Designing a minibinder for a bacterial sensory transduction regulator

How should a small protein cover a surface where oily side chains lie among charged ones? Burying the oily parts is favorable, but stripping water from a charge is costly unless a polar partner takes its place. The site considered here, on a bacterial sensory transduction regulator from Negativicutes, poses this problem. All structures and binding effects described here are predicted by computer, and none has been measured in a laboratory.

The target sequence, possibly one domain of the protein: MNKKAEAFKLYLEGKEIDSFAVEEVKDDEQGTVVFRSHVLVEGQQLPTLVILDNSVFAMMRVQISPKAQTEENELAVLKLANEQNKKFKPFKLYFDAEGSLILDICMLMPGEEFPMIGDEIYSMFDVLINFLNENYRPIMKEIW

The starting binder, 64 residues long: LRRNGPPSKFERFLETPRFNAKVVRIAERKLRDVKYSPAIERAVREILRLAKEGKLYPLFFKDA

Predicted complex (target, then binder):
Amino acid sequence: MNKKAEAFKLYLEGKEIDSFAVEEVKDDEQGTVVFRSHVLVEGQQLPTLVILDNSVFAMMRVQISPKAQTEENELAVLKLANEQNKKFKPFKLYFDAEGSLILDICMLMPGEEFPMIGDEIYSMFDVLINFLNENYRPIMKEIW
Amino acid sequence: LRRNGPPSKFERFLETPRFNAKVVRIAERKLRDVKYSPAIERAVREILRLAKEGKLYPLFFKDA
Repeated sequence: MNKKAEAFKLYLEGKEIDSFAVEEVKDDEQGTVVFRSHVLVEGQQLPTLVILDNSVFAMMRVQISPKAQTEENELAVLKLANEQNKKFKPFKLYFDAEGSLILDICMLMPGEEFPMIGDEIYSMFDVLINFLNENYRPIMKEIW
Repeated sequence: LRRNGPPSKFERFLETPRFNAKVVRIAERKLRDVKYSPAIERAVREILRLAKEGKLYPLFFKDA
């Protein structure tokens, strides 16, 4: 298990937080570990990943809407995604291979000492939730 | 460095004393406990400065 994931797992254990399912990606060159949970936005539980590896980055990934892409909505949703992606530095809104609408947040997390990893990751959950509190309804409007 | 018009809900969140204080604590602890390369140290010190000023907006918006 990579050192970021070890640090976050210890943080979760120390806080007695059991809301994450932890998966190590087998045979991954970056030693990727995925922490699976959910965020509550507008009454919806959205599947959310914290992705920790040996790179200088960490990723938070939210499934906004599973299998959302249709011929009827893709132009409008892609235009909205393009405007959001132009506007924000760390956010990436896109359809994945399954046609699900995904929001990624990229964090810079270099080095091997992670004294505040739990507080840092939870501060990014705050950022994510506040971003979606503003943007979730407009996004879903283009999907529906 | 503000955009035209009133700040959005997300922009207001980035300027809240509570969130900014959390960022200050994280950045200060990192600088105390971790030896970074000069480039990364400069980035952490800039984040700390912005959080102390209550102005985290430039970290998230491309045009800031």

The target offers nonpolar surface at Phe88, Phe91, Val127 and Phe131, and on a loop carrying Pro110, Pro115 and Met116. Its charges include Lys87, Lys89, Glu120, Asp126 and Glu134. Each design makes one or two swaps in the baseline, the best binder so far, and is compared with it.

Problem. What does F61Y do in the loop near the binder's C-terminus?

Solution. It gives a predicted gain. Binder Phe61 rests against target Lys87 and Phe88, and Tyr61 keeps both partners. The added hydroxyl may suit the polar surroundings of a lysine, but no new contact explains the result. This design becomes the baseline.

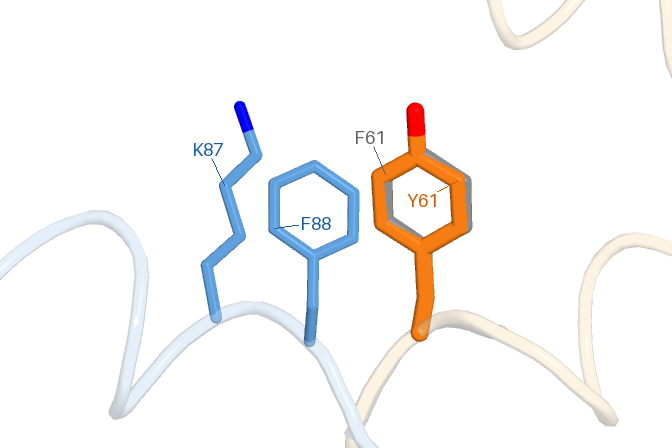
F61Y is shown with the old side chain in gray, the new one in orange, and target Lys87 and Phe88 in blue. Here and below, any dashes link polar atoms that lie close in one sampled model; the description keeps to bonds found in a majority of the models.

Problem. How does F13L, in the binder's first helix, fare?

Solution. Predicted affinity is much lower, and the binder cannot be placed reliably on the target. Binder Phe13 lies across target Asp126, Val127 and Asn130. Leucine is also hydrophobic, but probably cannot cover this stretch of helix as a flat ring does. Phe13 stays.

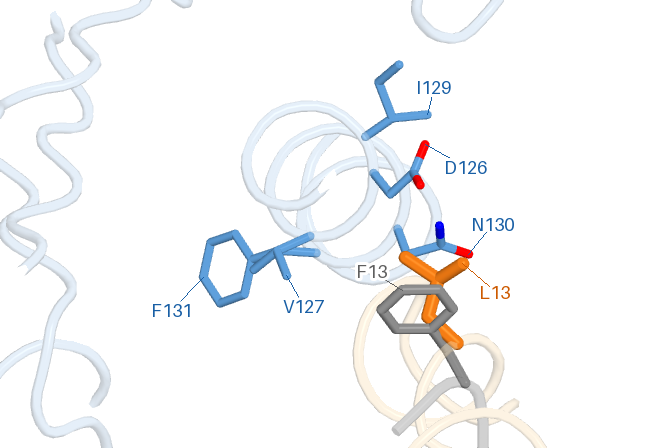
F13L is laid onto the baseline pose beside target Asp126, Val127 and Asn130.

Problem. What follows from R29Y in the binder's second helix?

Solution. Predicted affinity is about the same. Binder Arg29 touches target Met116, while Tyr29 also reaches Phe114 and Pro115, and binder Lys30 picks up Phe114. However, binder Ile26 loses target Met116 and binder Val34 loses Pro115, so the changes may cancel. The baseline keeps Arg29.

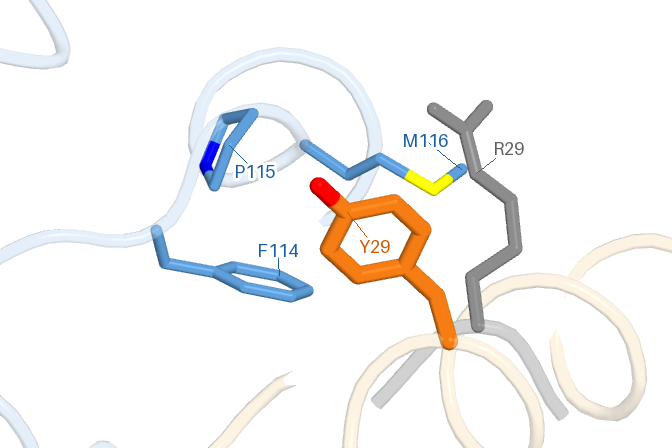
R29Y appears beside target Phe114, Pro115 and Met116.

Problem. What is the effect of F60Y in the binder's fourth helix?

Solution. The result is a large predicted loss, with no dependable bound structure. Binder Phe60 nestles against target Pro90 and Val127 while its backbone hydrogen-bonds to that of Lys89. A hydroxyl in this nonpolar spot may be crowded or lack a partner. The swap is dropped.

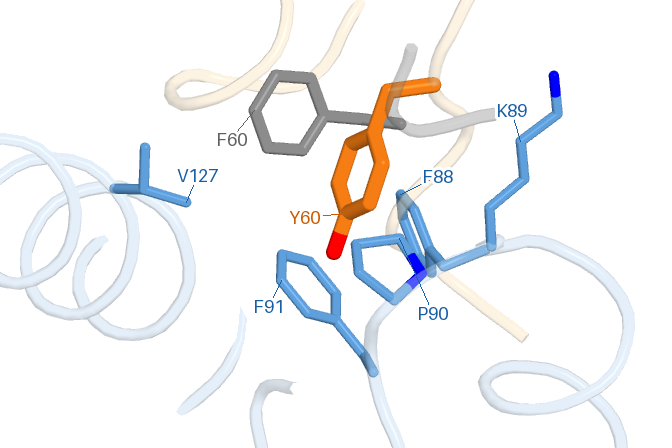
F60Y is overlaid on the baseline pose near target Lys89, Pro90, Phe91 and Val127.

Problem. How does a design with two loop swaps, V34A and Y61F, compare?

Solution. It is expected to be a weaker binder. Binder Val34 touches target Pro115, whereas Ala34 touches Glu112. Binder Phe61 keeps the tyrosine's partners, but the backbone of binder Lys9 loses its hydrogen bond to target Glu134. Undoing the earlier gain could explain the loss, so the alanine's share is unknown. Neither swap is kept.

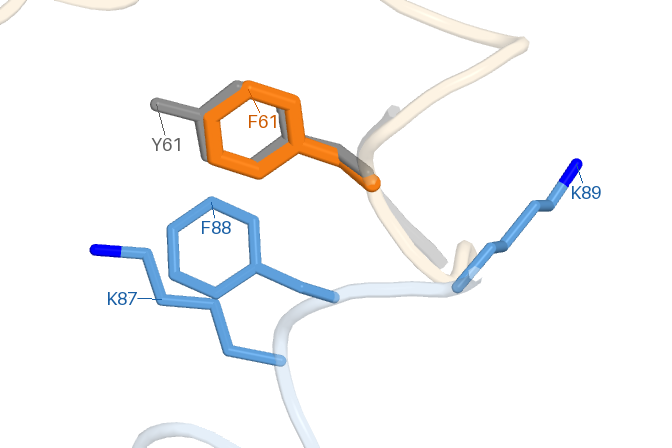
Y61F is shown with target Lys87, Phe88 and Lys89.

Problem. What happens when F13V in the first helix is paired with L59V in the fourth?

Solution. Predicted affinity is far lower, and the binder's position becomes uncertain. Binder Leu59 only grazes target Lys89 and Pro90, while binder Phe13 covers Asp126, Val127 and Asn130. Given F13L, the missing ring is the likelier cause, though the pair does not separate the two. The baseline stands.

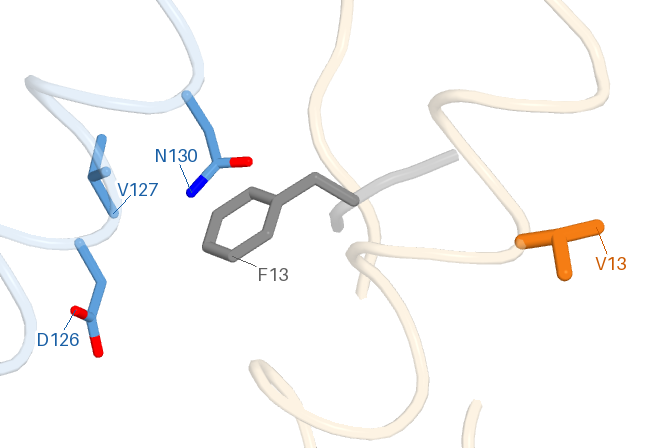
F13V is superimposed on the baseline pose by target Asp126, Val127 and Asn130.

Problem. What does P58E do in the binder's fourth helix?

Solution. This design is expected to be a stronger binder. Binder Glu58 keeps the proline's backbone hydrogen bond to target Lys89. Elsewhere, binder Ile26, Arg29 and Lys30 gain target Phe114, while Ile26 leaves target Met116 and binder Val34 leaves Pro115. A negative charge may suit the target's lysines, or removing proline may relax the backbone, but no new salt bridge appears and the cause remains open. Glu58 joins Tyr61 in the baseline.

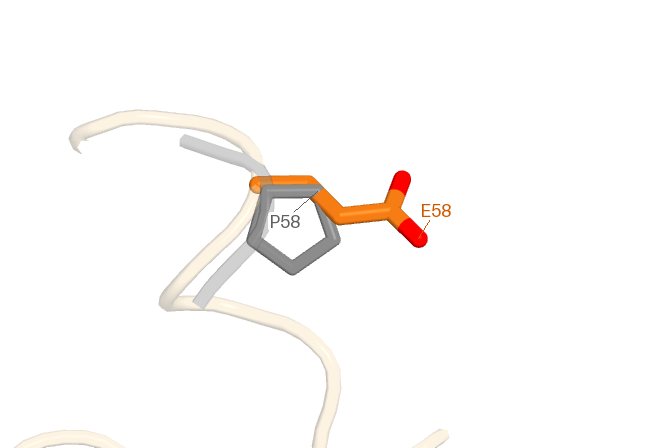
P58E is shown with no target residue close enough to draw.

Problem. With Glu58 in the binder, what does Y61F do alone?

Solution. It brings a predicted loss. Either ring lies against target Lys87 and Phe88, so the contacts again leave the difference unexplained. Still, the preference for the hydroxyl now holds in two backgrounds, and binder Tyr61 stays.

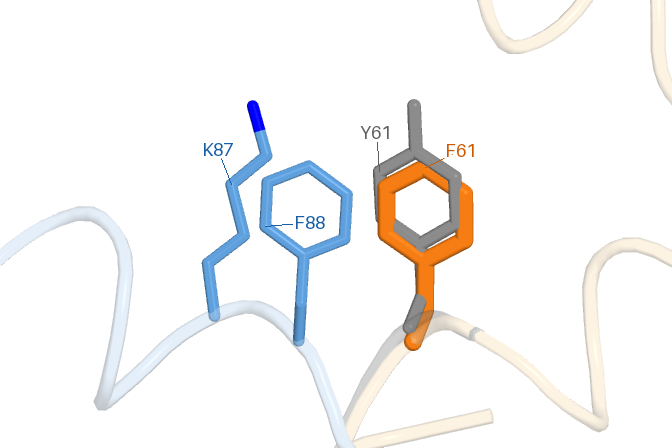
Y61F appears next to target Lys87 and Phe88.

Problem. How do F10H in the first helix and K30Y in the second fare together?

Solution. The design is expected to be a much weaker binder, and no trustworthy complex emerges. Binder Phe10 sits among target Phe88, Phe91, Val127, Asn130 and Phe131, a mostly oily pocket that probably suits polar histidine poorly. K30Y also removes the charge that pairs with target Glu120. Either swap could contribute, and both are discarded.

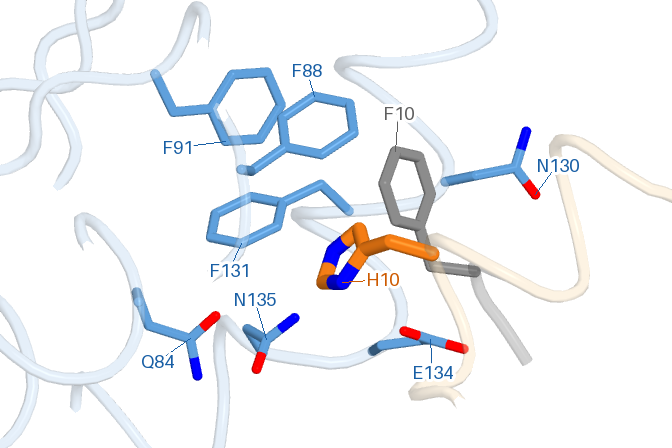
F10H is shown among target Phe88, Phe91, Asn130, Phe131 and Glu134.

Problem. What about F10I alone, in the binder's first helix?

Solution. The predicted loss is large, and the binding mode is unresolved. Isoleucine keeps the oily character of binder Phe10 but is smaller and branches close to the backbone. Target Phe88, Phe91 and Phe131 appear to favor the shape of a phenyl ring, which can meet other rings edge to face. Phe10 remains.

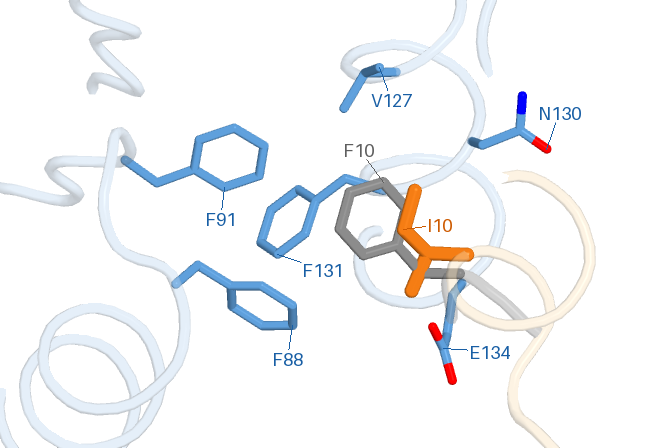
F10I is drawn with target Phe88, Phe91, Val127 and Phe131.

Problem. What comes of F60K in the binder's fourth helix?

Solution. Predicted affinity is much lower, with no reliable placement of the binder. In the current baseline, binder Phe60 contacts target Pro90, Phe91 and Val127, so lysine would bring a charge into nonpolar surroundings. Together with F60Y, this suggests a need for a ring without a polar tip. Phe60 is retained.

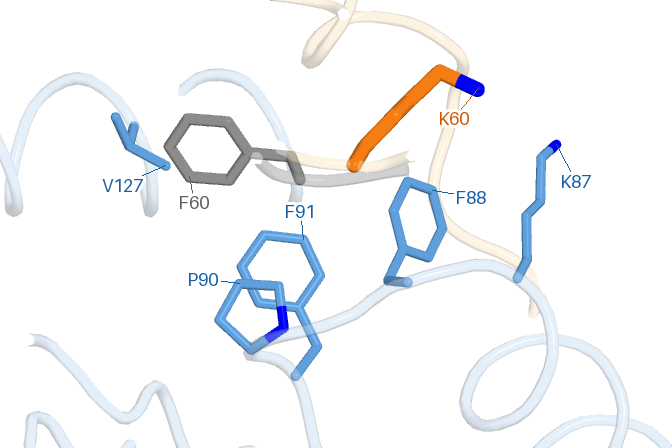
F60K is laid onto the baseline pose near target Pro90, Phe91 and Val127.

Problem. How does F13T, in the first helix, compare with the baseline?

Solution. A large predicted loss follows, and the modelled complex is uncertain. Threonine could in principle hydrogen-bond to target Asp126 or Asn130, but it is short and favors helices less. It probably cannot replace the cover that binder Phe13 gives those residues and Val127. The swap is set aside.

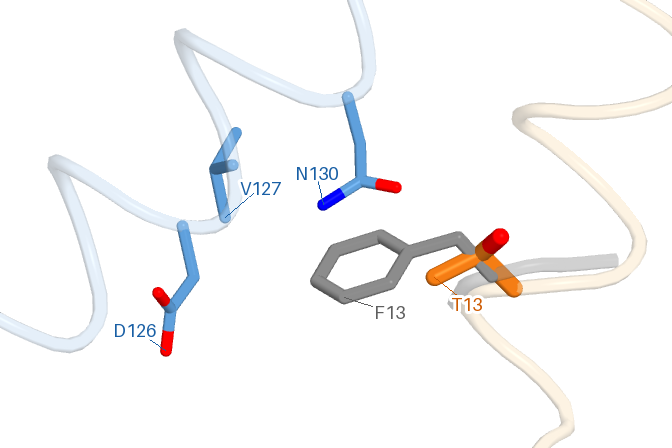
F13T is overlaid on the baseline pose beside target Asp126, Val127 and Asn130.

Problem. What does N4R do in the binder's N-terminal loop?

Solution. Predicted affinity is essentially unchanged. Neither Asn4 nor Arg4 of the binder holds a lasting contact with the target, which probably explains why the added charge matters little. The baseline keeps Asn4.

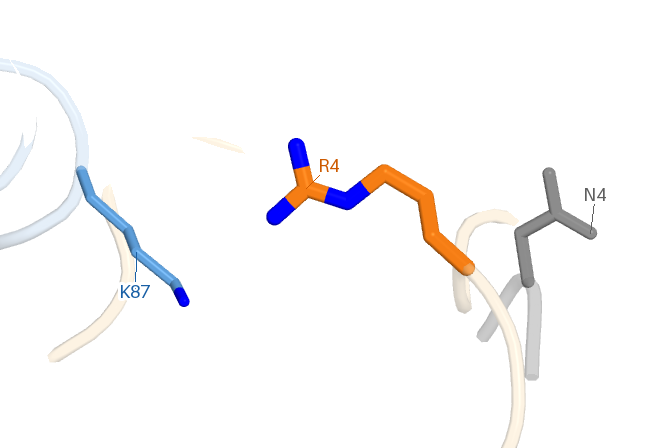
N4R is shown with target Lys87.

Problem. What results from K30V in the second helix with I40W in the third?

Solution. This is expected to be a far weaker binder, with no well-defined bound position. Binder Lys30 leans on target Phe114 and forms a salt bridge with Glu120, while binder Ile40 touches target Pro110. Valine gives up the salt bridge and tryptophan may be too bulky, but their effects cannot be separated. Neither is carried forward.

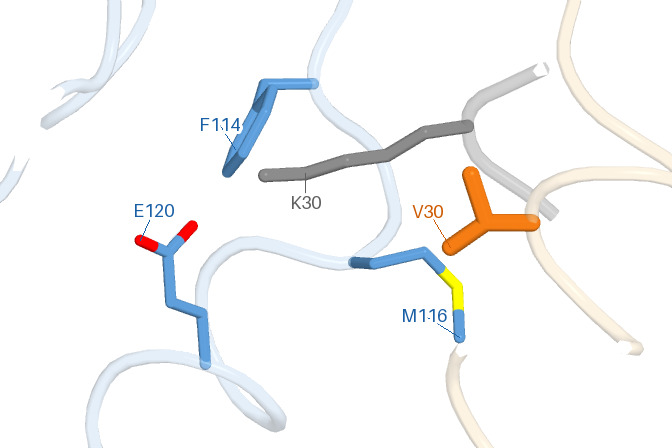
K30V appears beside target Phe114, Met116 and Glu120.

Problem. What results from K30L with I40G, at the same two positions?

Solution. Predicted affinity is higher. Binder Leu30 trades target Phe114 and the Glu120 salt bridge for Pro115 and Met116, while binder Gly40 scarcely reaches Pro110. Binder Ile26 and Arg29 also leave target Phe114, Ile26 regains Met116, and binder Val34 moves from target Glu112 to Glu113 and Pro115. Nonpolar packing along this loop may be worth more than a salt bridge that competes with water, although neither swap can be credited alone. Both enter the baseline.

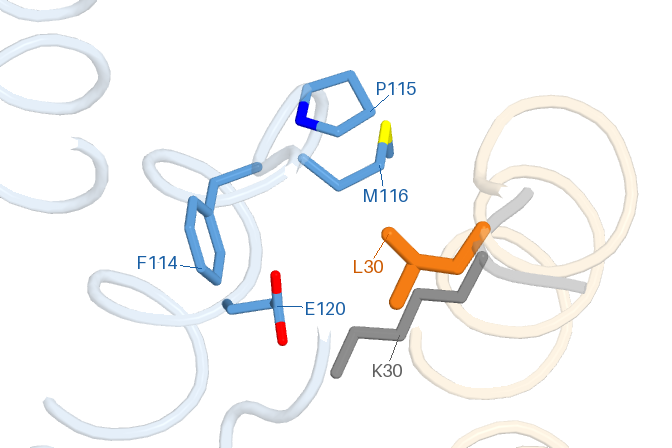
K30L is drawn with target Phe114, Pro115, Met116 and Glu120.

Problem. How does L30G in the second helix fare alongside the loop swap Y61F?

Solution. The pair causes a large predicted loss. Binder Gly30 gives up target Pro115 and only brushes Met116, while binder Phe61 keeps Lys87 and Phe88. Binder Lys9, Val34 and Tyr36 lose target Glu134, Glu113 and Gly111 respectively, though binder Phe60 gains Met124. Y61F alone costs less on an earlier baseline, so glycine probably adds to the loss through poorer packing or a looser helix. The baseline holds.

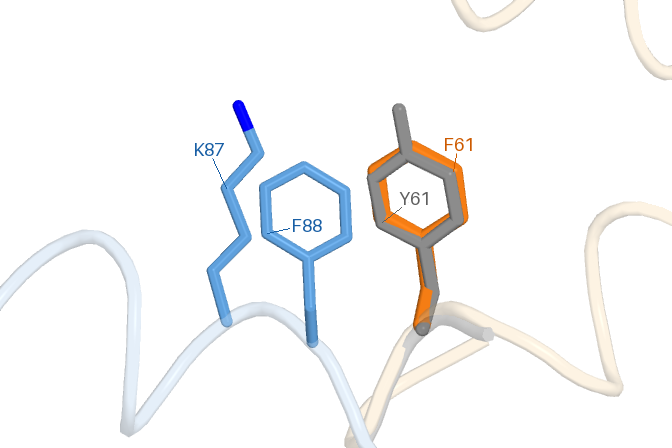
Y61F is shown against target Lys87 and Phe88.

Problem. What happens with F13S in the first helix and G40I in the third?

Solution. Predicted affinity is far lower, and no convincing bound arrangement is found. Isoleucine at binder position 40 is compatible with earlier baselines, so suspicion falls on serine, which is much too small to replace binder Phe13 across target Asp126, Val127 and Asn130. That inference fits the other swaps at position 13. Both changes are dropped.

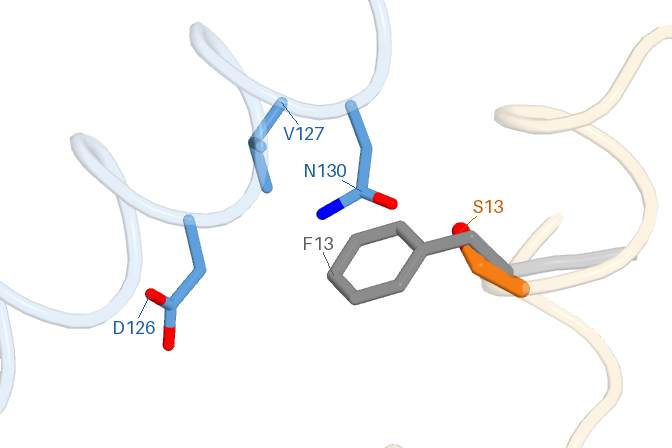
F13S is superimposed on the baseline pose near target Asp126, Val127 and Asn130.

Problem. What is the effect of L59Y in the fourth helix with K62T in the following loop?

Solution. The design is expected to be a weaker binder. Binder Tyr59 gains a backbone hydrogen bond to target Lys89 and touches Met107. Binder Thr62 keeps the backbone pairing with target Lys87 and adds hydrogen bonds to the backbones of Lys86 and Lys89. Yet binder Glu58 loses its bond to target Lys89, and binder Phe60 loses Phe91. The new contacts may displace more valuable ones. Neither swap is adopted.

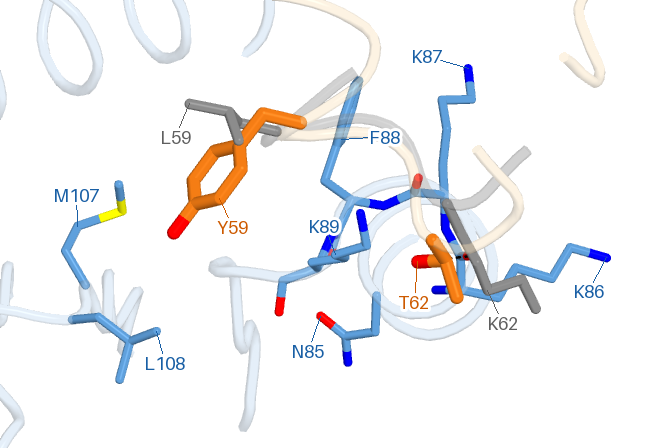
K62T and L59Y appear with target Lys86, Lys87, Lys89 and Met107.

Problem. What does K62Y do alone in that binder loop?

Solution. There is no appreciable predicted gain or loss. Binder Tyr62 spreads along target Lys86, Lys87, Phe88 and Lys89 and preserves the backbone hydrogen bond to Lys87. That bond, shared by lysine, threonine and tyrosine, may matter more here than side-chain packing. The binder keeps Lys62.

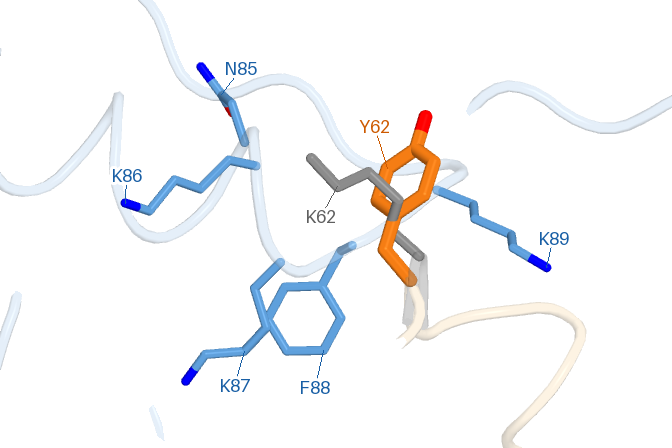
K62Y is shown alongside target Lys86, Lys87, Phe88 and Lys89.

The best design overall carries K30L, I40G, P58E and F61Y. It is expected to be a much stronger binder than the starting design, and its interface is modelled with confidence.

Its sequence: LRRNGPPSKFERFLETPRFNAKVVRIAERLLRDVKYSPAGERAVREILRLAKEGKLYELFYKDA

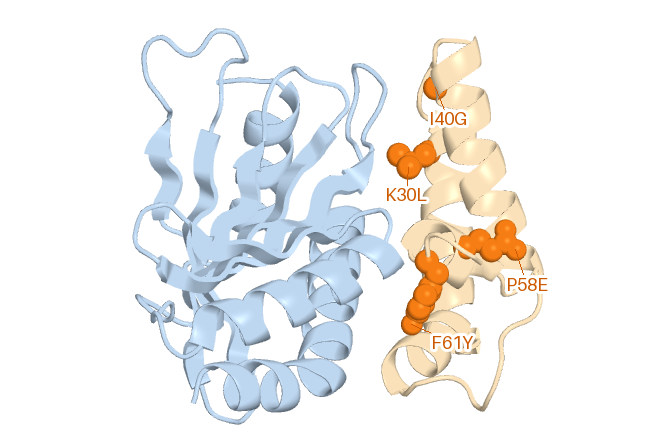
The whole final complex shows the target in pale blue and the binder in pale orange, with side chains that differ from the start as orange spheres.

For this target, the predictions favor a binder anchored by phenylalanines. Binder Phe10 fills the pocket around target Phe88, Phe91 and Phe131. Binder Phe13 covers target Asp126, Val127 and Asn130, and binder Phe60 meets target Pro90, Phe91 and Val127. Around these rings, binder positions 58, 60 and 62 make backbone hydrogen bonds to target Lys87 or Lys89, binder residues 8 to 10 engage target Glu134, and binder Lys22 pairs with target Asp126.

The predictions also favor tyrosine over phenylalanine at binder position 61, glutamate over proline at 58, and leucine at 30, against target Pro115 and Met116, together with glycine at 40. They argue against smaller or more polar replacements for the anchoring rings, even a single hydroxyl at position 60, and against the pairs K30V with I40W, L30G with Y61F, and L59Y with K62T. Extra contact from tyrosine at 29 or 62 brings no predicted benefit. The favored approach is to keep the anchoring rings and backbone bonds intact and adjust the side chains around them.